# Side-chain edits to a minibinder against a Polyangium PEGA domain-containing protein

The site posed a problem of mixed chemistry: a binder had to cover exposed proline, valine and isoleucine side chains while accommodating the acidic residues, asparagines and loop backbone around them. This surface belonged to a PEGA domain-containing protein from Polyangium, and the sequence used may represent a single domain.

Target sequence: MLRPLLASATLLSLLTLAGCDECGEIDCSCLQGGIVVTVVDATTKQPLVGAKVAIGNELCPSNGPDHVCNVPGGTYSVQVSATGYAAKTVSIVLPEPQGEGCCVCGDIVEQTVELTQMP

Starting binder, 64 residues: SKKYMISARVDADKEDFKEIYKALELFIKLYKELKKKGFKARFFIAARNDKDGLEFEFIILVEV

Structure prediction before any mutation:
Amino acid sequence: MLRPLLASATLLSLLTLAGCDECGEIDCSCLQGGIVVTVVDATTKQPLVGAKVAIGNELCPSNGPDHVCNVPGGTYSVQVSATGYAAKTVSIVLPEPQGEGCCVCGDIVEQTVELTQMP
Amino acid sequence: SKKYMISARVDADKEDFKEIYKALELFIKLYKELKKKGFKARFFIAARNDKDGLEFEFIILVEV
Repeated sequence: MLRPLLASATLLSLLTLAGCDECGEIDCSCLQGGIVVTVVDATTKQPLVGAKVAIGNELCPSNGPDHVCNVPGGTYSVQVSATGYAAKTVSIVLPEPQGEGCCVCGDIVEQTVELTQMP
Repeated sequence: SKKYMISARVDADKEDFKEIYKALELFIKLYKELKKKGFKARFFIAARNDKDGLEFEFIILVEV
């Protein structure tokens, strides 16, 4: 049990793993999942920078046209909007984490959302 | 491929600016190390400002 993986588990526990607090000594190879949304123009298919992606009142972090929603497993109404485009709400299912007890692995679901320019 | 998410939330109303800067610095260093080791890493950020205050969220999405 003197492997260097203890440093990685400690970092993960500090940053992401609230649900596995009592399991710090167990070596788990996966992390919390989430939803990744890429927003594009429906006509040109070009990425849309500056779009907003939210679940409820919580804006999802972004990098250009890509957005990541850090949420547990479930079904989410994902709100997508951009200036000059008709807003869209999409239903995205994030599978429940797989595993037992302390080694519960989230999945990452990626989806492209197309927005239509308003007349 | 397997994807991993590393995240932090920072309450800017409770944390002084030095602690906010340290968290961002840590995430940037981690992002750079992941890319140096050949992982596909993407960095995501949100700033949320509402009646409850200001919060930052940092996410690194890593593909292996």

All structures and outcomes described here were computed rather than measured, and real binding may differ.

The starting design faced the target with three β-strands. Each mutant was made from, and compared with, the best design up to that point, called the baseline. All edits were in the binder, and residues of the target are identified as such.

1. K3→R was predicted to be neutral. In strand 1, the arginine lay against target I108 and formed a salt bridge with target E110, just as the lysine had. The pose shifted and binder M5 gained contact with target G33, but either positive side chain appeared to serve. The starting design remained the baseline.

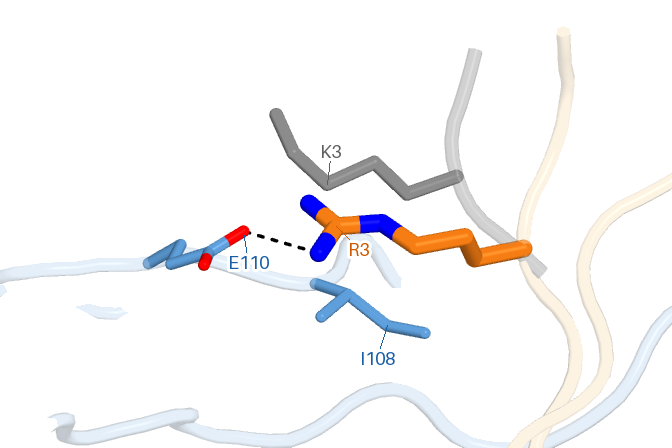
K3→R beside target I108 and E110, with the old side chain in gray, the new one in orange and target residues in blue. The close-ups each come from a single predicted structure, whose polar contacts are dashed; the description keeps to bonds found in a majority of the models.

2. M5→Y/F44→Y was predicted to impair binding severely and was discarded. In the baseline, M5 in strand 1 rested on target V68 and N70, while F44 in strand 2 nestled among target P61, S62, N63, D66, H67 and V68. The mutant could not be placed reliably on the target, and the effects of the two tyrosines could not be separated.

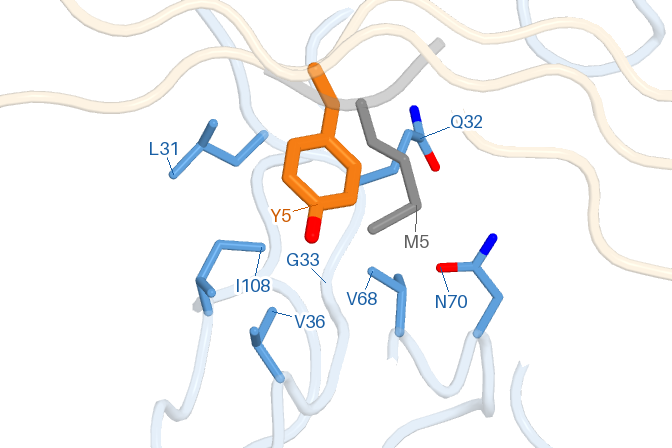
M5→Y with nearby target residues, including G33, V68, N70 and I108.

3. M5→Y alone was computed to be strongly unfavorable and was also dropped. The methionine's packing against target V68 and N70 gave way to an uncertain pose, possibly because a rigid, bulky ring did not fit where a flexible chain had. This edit was sufficient for a large loss, which left the effect of F44→Y unknown.

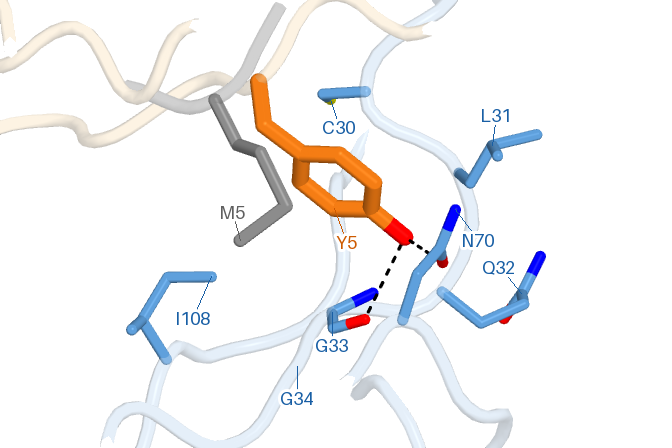
M5→Y near target C30 to G34, N70 and I108.

4. With F44→N, predicted binding was greatly reduced, and the baseline stood. The phenylalanine had spanned the target surface from P61 to V68, whereas the asparagine mutant had no dependable binding mode. A short polar amide probably could not replace the broad nonpolar face of the ring.

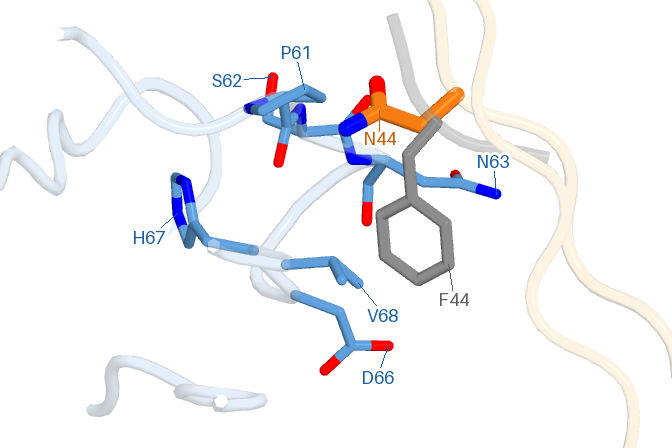
F44→N laid onto the earlier design's pose, among target P61 to N63 and D66 to V68.

5. F44→M was predicted to be deleterious, though less so than asparagine, and was not kept. The ring's contacts around target P61, H67 and V68 again gave way to an uncertain placement. Because methionine is also hydrophobic, the result suggested that the size and flat shape of phenylalanine mattered as well.

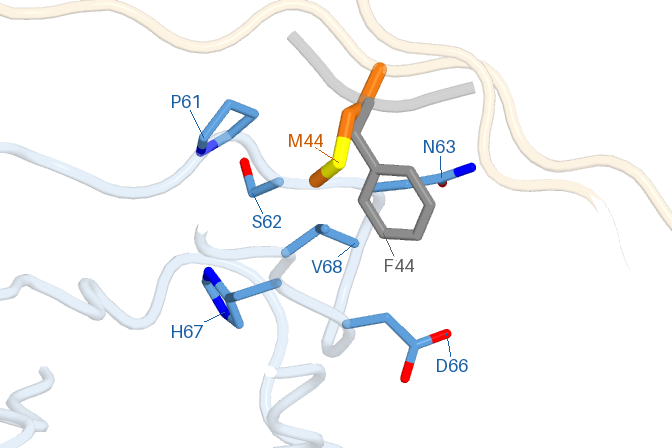
F44→M laid onto the earlier design's pose, among target P61 to N63 and D66 to V68.

6. Y4→I was predicted to improve binding, and this mutant became the baseline. The strand 1 tyrosine had leaned on target C30, and the isoleucine met the neighboring target L31 instead. Contact between two aliphatic side chains may have helped, as may the preference of β-branched residues for strands.

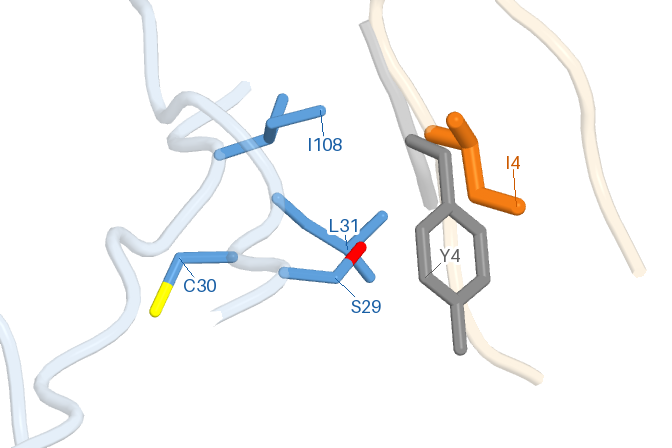
Y4→I beside target S29, C30, L31 and I108.

7. K2→R/M5→L was computed to be favorable, and both edits were carried forward. K2 had made no persistent contact, while R2 grazed target S29, C30 and C105. At position 5, packing changed from target V68 and N70 to target V68 and I108. Leucine plausibly suited the space between these two aliphatic residues, but neither edit was tested alone.

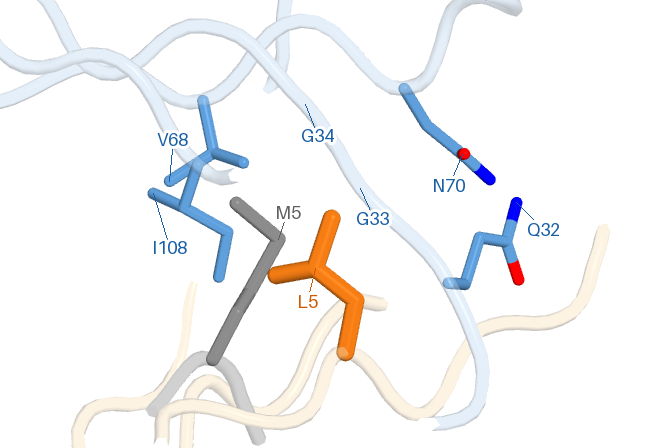
M5→L among target Q32 to G34, V68, N70 and I108.

8. A47→R/E57→D was predicted to be highly deleterious and was rejected. A47 in strand 2 had only brushed target L59, and E57 in strand 3 had lain against target P61, near the like charge of target E58. The mutant gave no trustworthy pose. Aspartate keeps the negative charge with less reach for packing, and arginine adds considerable bulk, so either could have contributed.

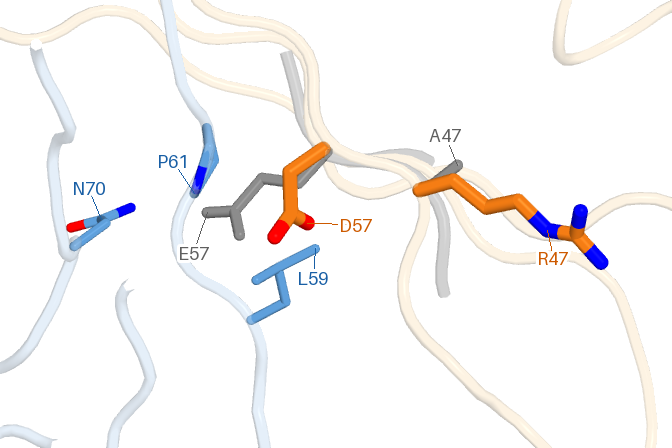
A47→R/E57→D laid onto the earlier design's pose, near target L59, P61 and N70.

9. With Y31→E/F43→L, predicted binding was improved, and the pair entered the baseline. Position 31, in the helix, had no lasting target contact before or after. Position 43, in strand 2, kept its hydrogen bond to target N63, which used the binder's backbone. Elsewhere, binder K3 lost its packing against target I108. These contacts did not explain the gain.

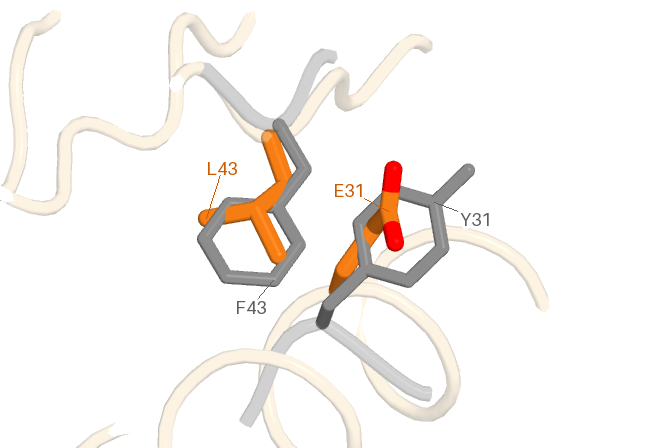
Y31→E/F43→L, with no target residue close enough to be drawn.

10. L5→V/F44→V was predicted to impair binding greatly, leaving the baseline unchanged. L5 had by now been in contact with target V68, N70 and I108, and F44 had covered the adjoining target patch around P61 and H67. With both shortened, no reliable complex emerged. Valine probably lacked the necessary reach at one or both positions.

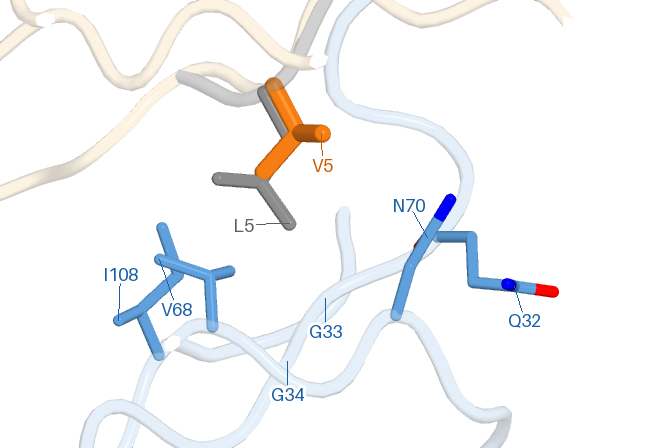
L5→V laid onto the earlier design's pose, near target Q32 to G34, V68, N70 and I108.

11. K37→R/A46→S was computed to be strongly unfavorable and was not retained. In a shifted pose, helix residue 37, previously free of steady contact, formed a hydrogen bond to target S8. S46 in strand 2 sat on target P61 as the alanine had. Binder R48 gained a salt bridge with target E58 but lost its packing on that residue and its hydrogen bond to the backbone of target L59. The new polar contacts apparently did not compensate for the rearrangement.

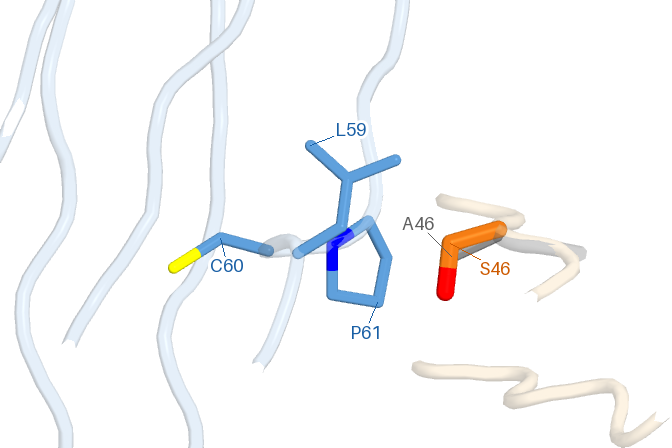
A46→S near target L59, C60 and P61, with the old binder laid onto the new pose.

12. With K29→R/R48→N, predicted binding was essentially unchanged, and the baseline was kept. Helix position 29 made no steady contact in either form. In strand 2, N48 reproduced the arginine's packing against target E58 and L59 and its hydrogen bond to the target L59 backbone, while binder A46 gained contact with that leucine. A positive charge at position 48 therefore seemed dispensable.

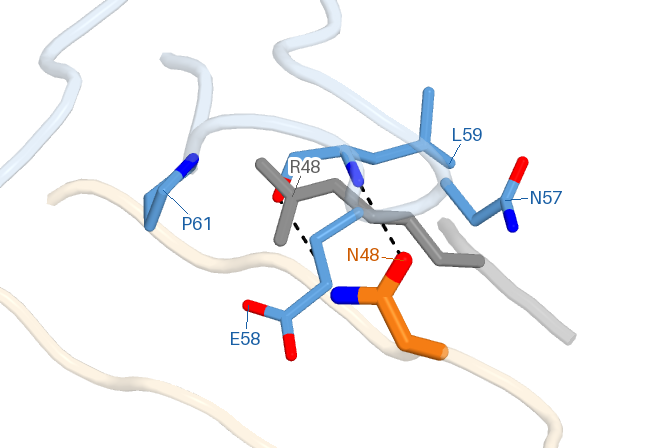
R48→N beside target N57, E58, L59 and P61.

13. K18→T/A46→S was predicted to be highly deleterious and was set aside. Helix position 18 engaged the target neither before nor after, and S46 still touched target P61. As in mutant 11, the pose moved, and binder R48 traded its packing on target E58 and its bond to the target L59 backbone for a salt bridge with E58. The repetition cast suspicion on the shared A46→S, whose hydroxyl may be poorly accommodated against a proline ring, although that edit was never made alone.

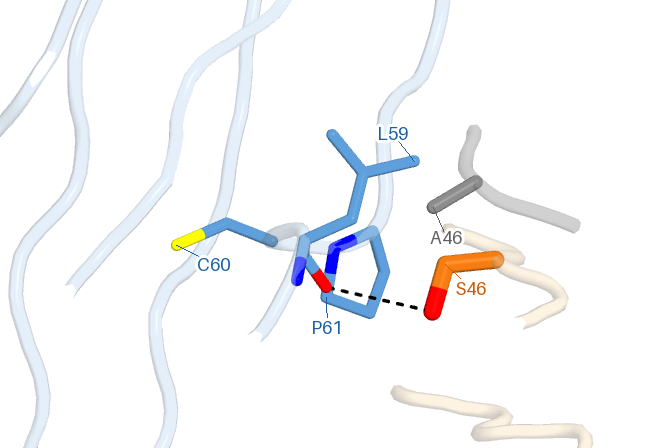
A46→S beside target L59, C60 and P61.

14. R9→Y/R48→D was predicted to impair binding and was not adopted. R9 in strand 1 had formed a salt bridge with target E58, and R48 had held target E58 and L59. Neither replacement kept a stable contact. Binder K3 regained target I108 and binder E55 no longer lay near target E58, but these changes did not offset the loss. Removing two positive charges and adding a negative one probably suited this acidic spot poorly, with each edit's share unresolved.

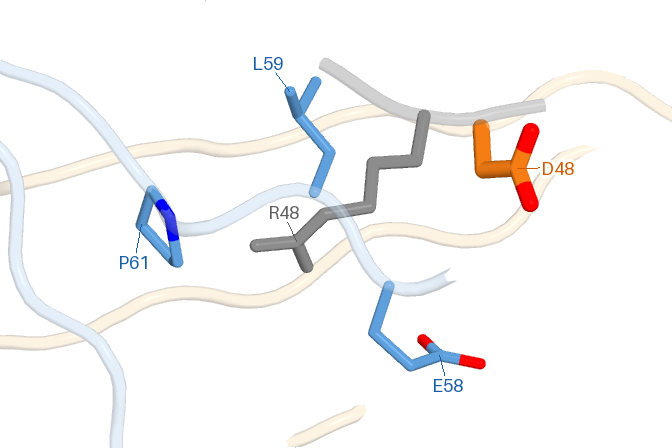
R48→D near target E58, L59 and P61.

15. With L5→R/E57→L, predicted binding was sharply reduced, and the baseline stayed. The packing of L5 against target V68, N70 and I108, and of E57 against target P61, gave way to an ill-defined pose. Burying a charge at position 5 could have outweighed any relief of repulsion from target E58, although the leucine at position 57 may itself have fitted badly.

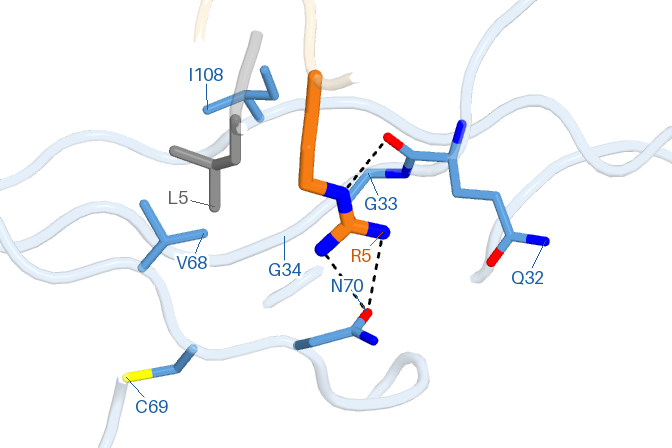
L5→R among target Q32 to G34, V68 to N70 and I108.

16. F44→S/I45→S was computed to be strongly unfavorable and was discarded. S44 still reached target P61 and S62 but lacked the ring's contacts with target N63, D66, H67 and V68. Position 45 kept its main-chain hydrogen bond with the target S62 backbone, the pose shifted, and binder R42 came against target N63. Lost packing at position 44 would agree with mutants 4 and 5, but a cost from I45→S could not be excluded.

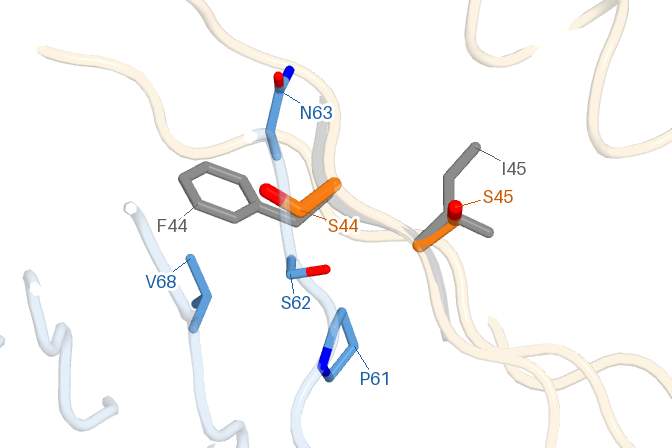
F44→S/I45→S near target P61, S62, N63 and V68, with the old binder laid onto the new pose.

17. I45→V/D52→N was predicted to be neutral and was not carried forward. V45 preserved the backbone-to-backbone hydrogen bond with target S62, and loop position 52 had no regular target contact in either design. Because position 45 bound through its main chain, another β-branched residue could presumably serve equally well.

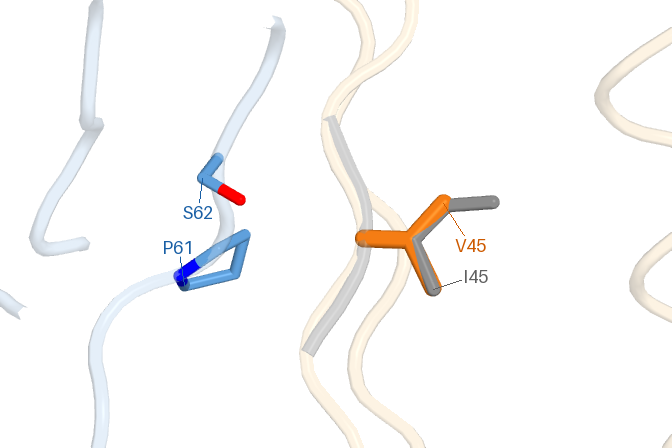
I45→V near target P61 and S62, with the old binder laid onto the new pose.

The best design overall was mutant 9, which carried K2→R/Y4→I/M5→L/Y31→E/F43→L. Its predicted binding was greatly improved over the starting design, and its interface was modelled with confidence.

Final binder: SRKILISARVDADKEDFKEIYKALELFIKLEKELKKKGFKARLFIAARNDKDGLEFEFIILVEV

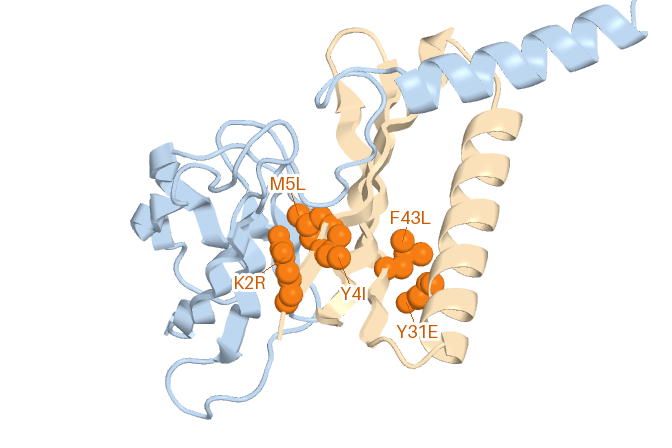
The final complex, with the target in pale blue, the binder in pale orange and side chains that differ from the start as orange spheres.

Taken together, the predictions favored a sheet with a closely fitted nonpolar center. At binder position 44 they favored phenylalanine, covering target P61 to N63 and D66 to V68, and even methionine fell short. At position 5 they favored a medium-sized nonpolar chain, leucine in the best design, against target V68, N70 and I108. Binder A46 and I59 completed the packing on target P61, and isoleucine was preferred to tyrosine at position 4.

Around this center, the favored design made hydrogen bonds from the backbone of positions 43 and 45 to target N63 and S62, and from S7 to target N70. Binder K3, R9 and R42 paired with target E110, E58 and D66, respectively. Position 3 accepted lysine or arginine, position 45 isoleucine or valine, and position 48 arginine or asparagine, both able to donate a hydrogen bond to the target L59 backbone.

The predictions most directly disfavored tyrosine at position 5 and smaller, nonaromatic residues at position 44. On the weaker evidence of paired edits, they also argued against valine or arginine at position 5, serine at position 46, and stripping the binder of its contacts with target E58 and L59.